Student: The target is an Escherichia coli protein of the superfamily I DNA and RNA helicases and helicase subunits, possibly a single domain: MTEREQRFLRRLDRVTDTRQWRLCPQVRVADIVRVAPDRKSGSREWWQLFCLVSQWHCDVVITDRAGRIIAAVELDDRSHQELKRQRRDLLLEEVLKQAGIPLLRGDNEQQLTARVRAHLCAQRPEAAA

The starting minibinder has 63 residues: QSALRLARKFLSPETRRRFRSLYRALRRAMEGDADEAELREAIKEFVSFLFETAERERRRARQ

The two are predicted to dock like this:
Amino acid sequence: MTEREQRFLRRLDRVTDTRQWRLCPQVRVADIVRVAPDRKSGSREWWQLFCLVSQWHCDVVITDRAGRIIAAVELDDRSHQELKRQRRDLLLEEVLKQAGIPLLRGDNEQQLTARVRAHLCAQRPEAAA
Amino acid sequence: QSALRLARKFLSPETRRRFRSLYRALRRAMEGDADEAELREAIKEFVSFLFETAERERRRARQ
């Protein structure tokens, strides 16, 4: 995990209500899909194949206290021009889309943090009580 | 390479041929000079195939 990603995670942690939400850094994409509400399926061999073709991690996954996935969060590399990474980001985007997992992504740490806060606020009307 | 070897162990010959074709097309697009539209299409086809295959396998196991 890069220094930029570590700084972003610390920023999220400072503004996240940990009584409601868990921040899970560097979660394997296969593990996200395994517990997704729309795509929990496949034989053991299918999952082994899926893991081989999706050998990357999402920067942060946010769950509720029961472990239900609320969103995946990706901090885009604003300082990197590596086409290979950008292309893998498109693959991640499509996997999460078809698995029904909301993906919040951007290259500005402060703006992405604000978007995450807004998303979480929309998910917890009863937590304010 | 390892993905193709594993696919041989549990996919039917027809499904394995489809996986091989789509996976190789995805790899070429990911590593080559494919434009964004071409890459997105290869990605969409591959991911859809994976999830359809998992669903199909699960339905057969549950009959």
């Amino acid at each position: 995990m890069t220094e930029r990603e570590q700084r972003f995670l610390r920023r999220l942690d400072r503004v996240t209500d940990t009584r409601q939400w868990r921040l899970c850094p560097q979660v394997r994409v296969a593990d996200i899909v395994r517990v997704a509400p729309d795509r929990k399926s496949g034989s053991r061999e299918w999952w082994q194949l899926f893991c081989l073709v999706s050998q990357w991690h999402c920067d942060v996954v946010i769950t509720d206290r029961a472990g239900r996935i609320i969103a995946a969060v990706e901090l885009d590399d604003r300082s990197h021009q590596e086409l290979k990474r950008q292309r893998r980001d498109l693959l991640l985007e499509e996997v999460l889309k078809q698995a029904g997992i909301p993906l919040l992504r951007g290259d500005n740490e402060q703006q992405l943090t604000a978007r995450v806060r807004a998303h979480l606020c929309a998910q917890r009307p009863e937590a304010a009580a | 390479q390892s993905a193709l070897r594993l696919a041989r162990k549990f996919l039917s010959p027809e499904t394995r041929r489809r996986f091989r074709s789509l996976y190789r097309a995805l790899r070429r697009a990911m590593e080559g000079d494919a434009d964004e539209a071409e890459l997105r299409e290869a990605i969409k086809e591959f991911v859809s195939f994976l999830f359809e295959t998992a669903e199909r396998e699960r339905r057969r196991a549950r009959q």

Where do they meet?

Tutor: The binder's three helices lie against a mostly helical site, including the target's E45 to V53 and R87 to A99. All structures and binding effects here are computed predictions, not measurements. Each mutant is made from the best design so far, the template.

Student: What do L50M and R58A in helix 3 do?

Tutor: They are predicted to improve binding and become the template. M50 keeps the backbone hydrogen bond to target W46 and contact with F50, and adds packing against W46 and L49. A58 gives up a hydrogen bond to target S41. Flexible methionine may suit this hydrophobic patch, though neither change is tested alone.

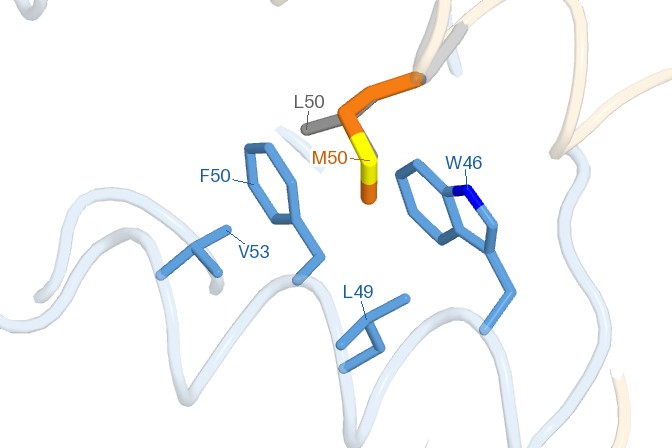
L50M beside target W46, L49, F50 and V53, with the old side chain gray, the new orange and target residues blue. In every panel, a dashed line is a polar contact in that particular model; a bond that most other predictions lack is treated as absent in the text.

Student: And A3Q in helix 1?

Tutor: It underperforms in silico. Glutamine reaches target L52, which alanine only grazes, but contacts shift nearby: binder L6 loses target Q48 and L49, and binder F10 loses W46. The longer side chain may displace the helix.

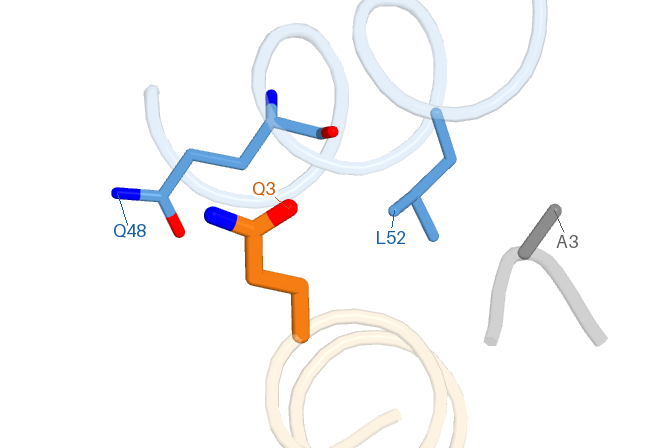
A3Q near target Q48 and L52, with the old binder overlaid on the new pose.

Student: K44M with F51D, in helix 3?

Tutor: The predicted effect is strongly negative, and no reliable bound arrangement emerges. In the template, K44 touches target E94, while F51 sits among target V33, W46, F50, Q98 and A99. Burying a charge in that largely nonpolar pocket is probably costly, although K44M may contribute.

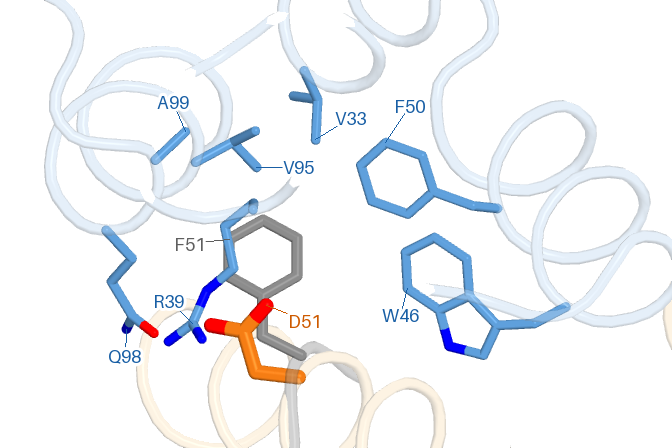
F51D placed on the earlier pose, among target V33, W46, F50, Q98 and A99.

Student: What about A54V, a turn further along?

Tutor: It is predicted to impair binding. Valine still meets target W46, but binder F10 and T53 lose that ring, and binder F51 loses target F50. The branched side chain may crowd its neighbors.

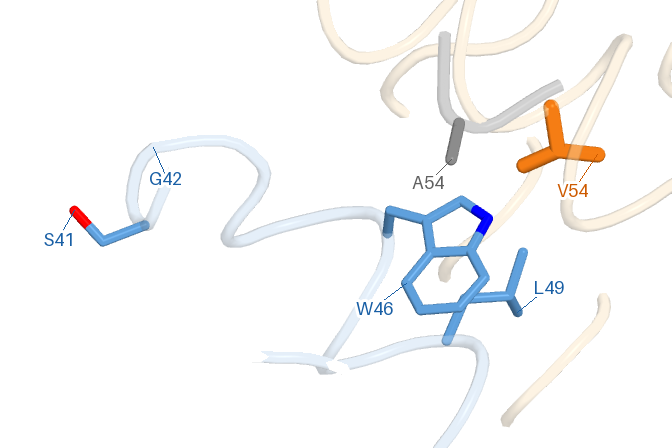
A54V near target S41, G42, W46 and L49.

Student: D33E, in the loop before helix 3?

Tutor: It is predicted to be harmless but brings no gain, so the template stays. Either acid merely brushes target R87.

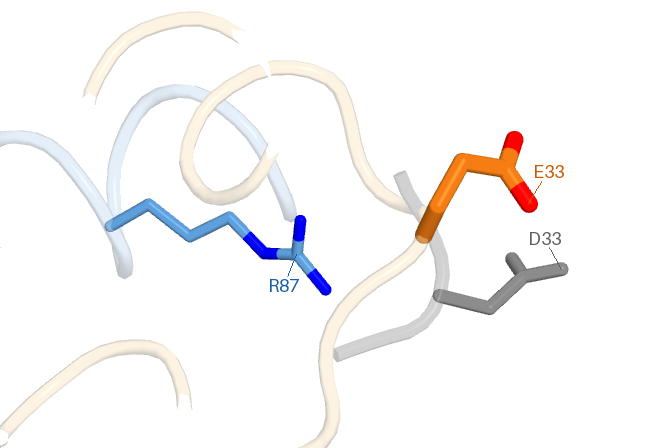
D33E beside target R87.

Student: S2D with L6I, in helix 1?

Tutor: The predicted effect is neutral, and neither is kept. Binder position 2 stays at the fringe of target L52. Isoleucine loses L52 but retains target Q48 and L49, which apparently suffices.

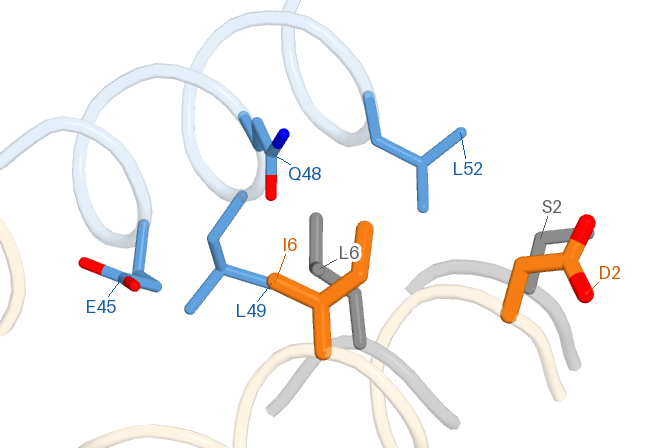
L6I and S2D near target E45, Q48, L49 and L52.

Student: How about A3F with K44H?

Tutor: This mutant underperforms in silico. F3 gains packing against target L49 and L52, and H44 hydrogen-bonds to target E94, where lysine only packed. However, binder F19 and M50 lose target L49, so the new ring may disturb existing packing.

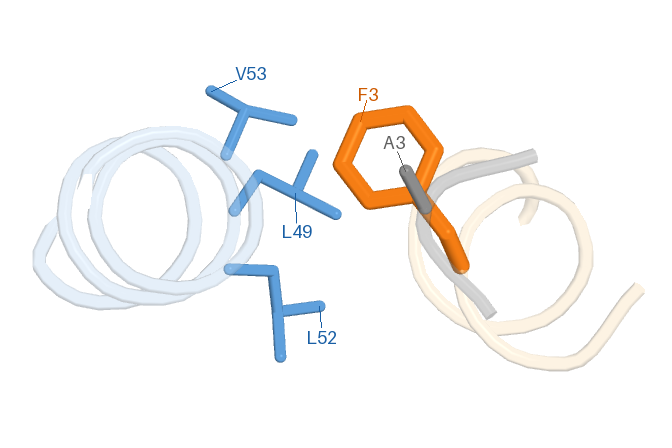
A3F beside target L49, L52 and V53.

Student: A29Y and M30E, at the end of helix 2?

Tutor: They are predicted to be very harmful. Both reach target L83, Y29 hydrogen-bonds to target Q86, and E30 forms a salt bridge with target R87. But backbone hydrogen bonds from binder positions 29, 30 and 32 to R87 disappear, and distant binder F10 loses target W46 and L49. The whole binder seems to settle differently.

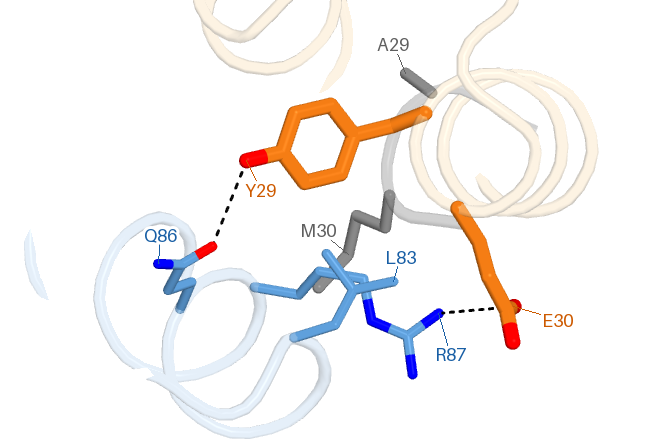
M30E and A29Y near target L83, Q86 and R87, with the old binder overlaid on the new pose.

Student: Y23I, in the same helix?

Tutor: The predicted effect is negative. Tyrosine rests against target V53, whereas isoleucine makes no consistent contact, probably because it is too short.

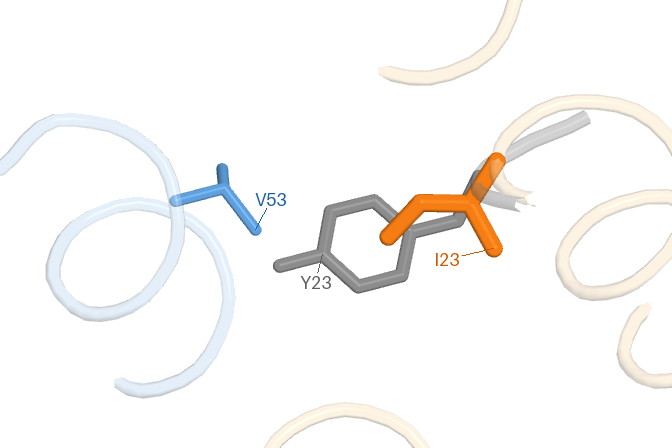
Y23I beside target V53.

Student: F10H in helix 1, with D33L?

Tutor: The pair is predicted to impair binding. Histidine keeps target E45 but loses W46 and L49, and binder F51 loses target W46 and F50. Binder position 33 remains peripheral, so the likelier cause is the smaller, polar ring facing a hydrophobic patch.

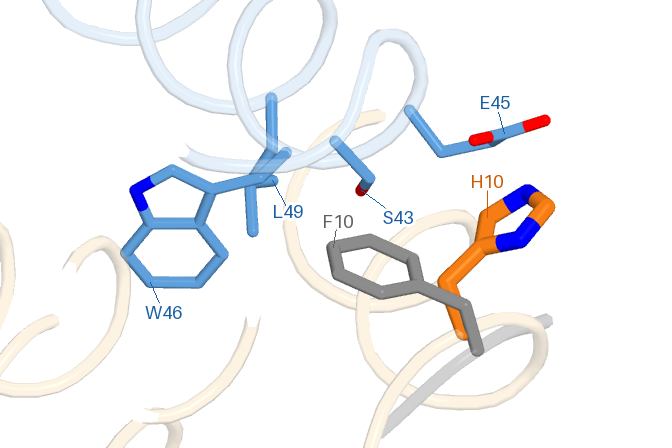
F10H near target S43, E45, W46 and L49.

Student: What does F51M do?

Tutor: It underperforms badly in silico. Methionine keeps target Q98 and A99 but loses V33, W46 and F50. Being hydrophobic seems insufficient without a flat ring to meet the target's aromatics.

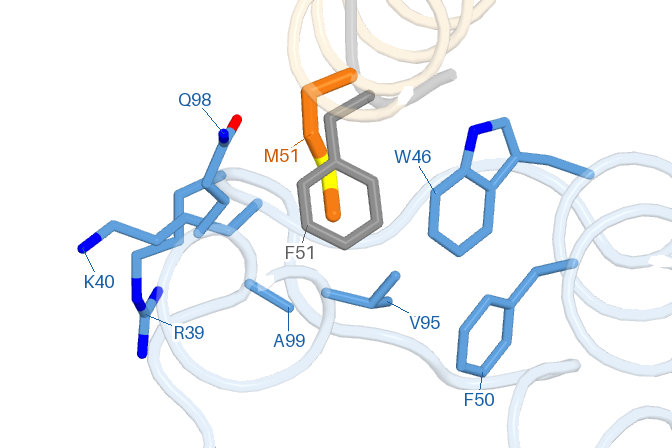
F51M among target W46, F50, Q98 and A99.

Student: And F51W?

Tutor: It is predicted to impair binding severely. Tryptophan retains target V33, Q98 and A99, but trades W46 and F50 for R39 and W47. Its double ring may be too large to sit as phenylalanine does.

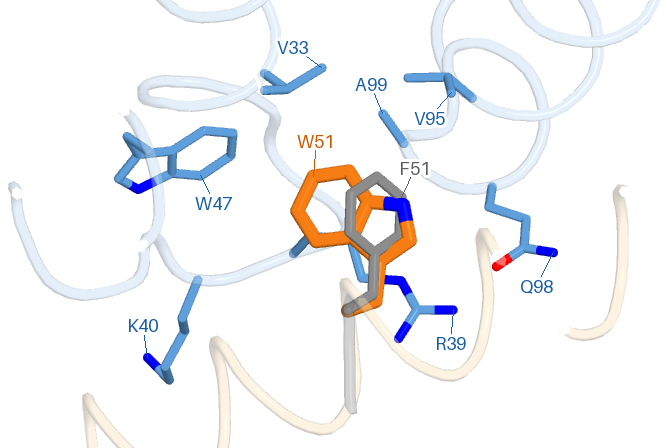
F51W among target V33, R39, W47, Q98 and A99.

Student: F51Y, with E31L in helix 2?

Tutor: This mutant roughly matches the template in silico and is not adopted. Tyrosine preserves phenylalanine's contacts, touches target K40 and hydrogen-bonds to the backbone of target V95. Binder position 31 only skims target R87 either way. The similar ring shape probably explains the tolerance.

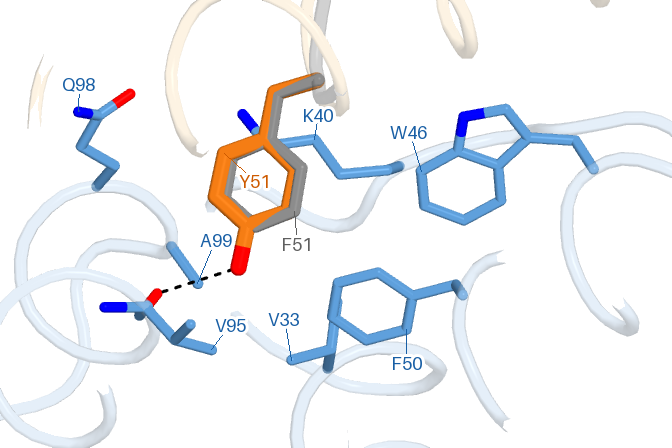
F51Y among target V33, K40, W46, F50 and V95.

Student: F51I with A54G?

Tutor: The predicted effect is strongly negative. Isoleucine holds only target Q98, and glycine all but loses alanine's contact with target W46. An underfilled pocket and a looser helix could both contribute.

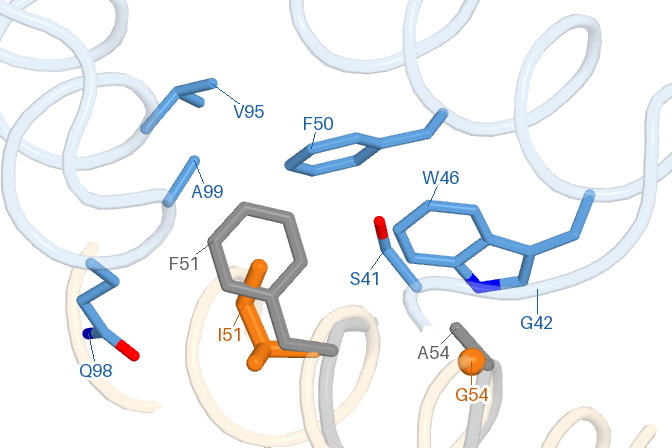
F51I and A54G near target G42, W46, F50 and Q98.

Student: What about A3P?

Tutor: It outperforms the template in silico and is carried forward. Proline settles against target V53, which alanine scarcely reaches. A helix's first turn accommodates proline well, and its compact ring may add contact without the rearrangements seen with glutamine or phenylalanine.

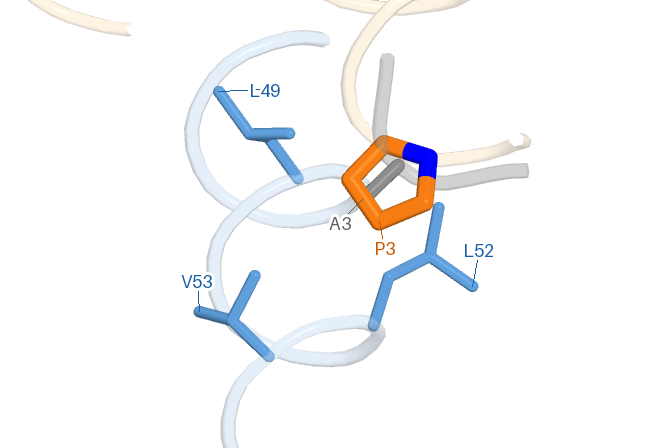
A3P beside target L49, L52 and V53.

Student: And L6P?

Tutor: It is predicted to be very harmful. Leucine's packing against target Q48, L49 and L52 vanishes, and binder F10 loses target W46 and L49. Deeper in the helix, proline probably breaks the backbone hydrogen bonding as well.

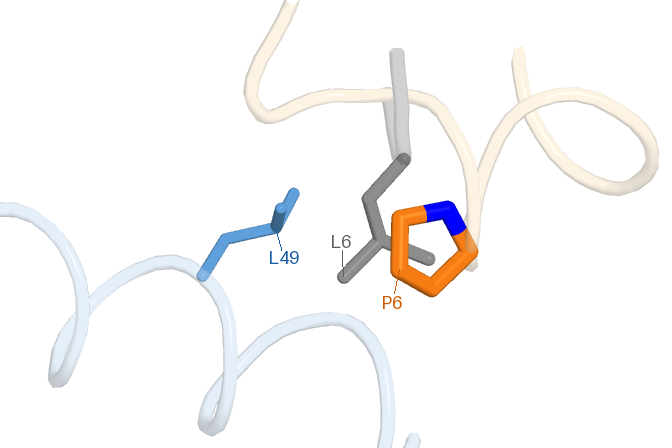
L6P near target L49, with the old binder overlaid on the new pose.

Student: K9R in helix 1, with L39A in helix 3?

Tutor: They are predicted to be helpful, and both join the template. Binder position 9 has no stable target contact either way. A39 keeps target R87 and loses L90, which binder R40 picks up, while binder M30 gains target L91 and P3 gains L52. The smaller side chain may let the helices resettle, but binder M30 and G32 lose backbone hydrogen bonds to R87, so the contacts do not clearly explain the gain.

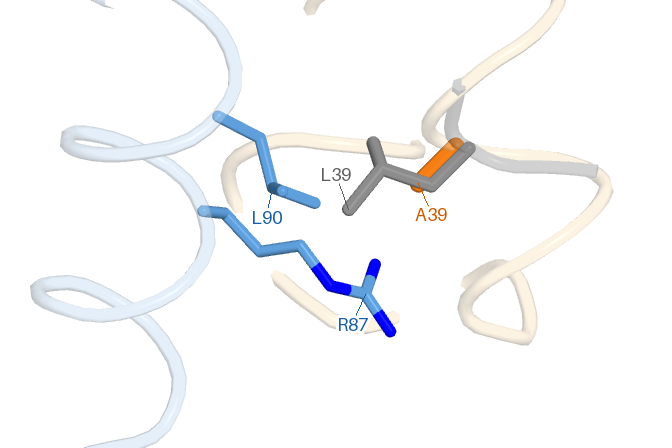
L39A beside target R87 and L90.

Student: Which design comes out best overall?

Tutor: The one carrying A3P, K9R, L39A, L50M and R58A, which far outperforms the start in silico and has a confidently predicted interface: QSPLRLARRFLSPETRRRFRSLYRALRRAMEGDADEAEAREAIKEFVSFMFETAEREARRARQ

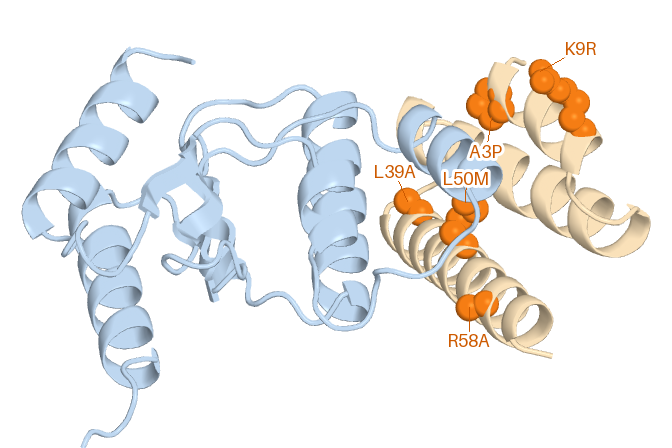
The final complex, with the target pale blue, the binder pale orange and changed side chains as orange spheres.

Student: So what does this target want from a binder?

Tutor: The predictions favor well-fitted hydrophobic packing around target W46, L49 and F50. On the binder, that means phenylalanine or tyrosine at 51, phenylalanine at 10, alanine at 54, leucine or isoleucine at 6, and probably methionine at 50. Binder P3 and Y23 cover target V53. Across the site, they favor keeping backbone hydrogen bonds from binder A29 and A34 to target R87, with binder M30, I43 and V47 lying along that target helix and room for alanine at 39.

They disfavor charged, nonaromatic or oversized residues at binder position 51, bulk at 3 or 54, proline at 6, isoleucine at 23 and probably a polar ring at 10. New hydrogen bonds or salt bridges bring no predicted benefit in mutants that give up packing on the hydrophobic patch.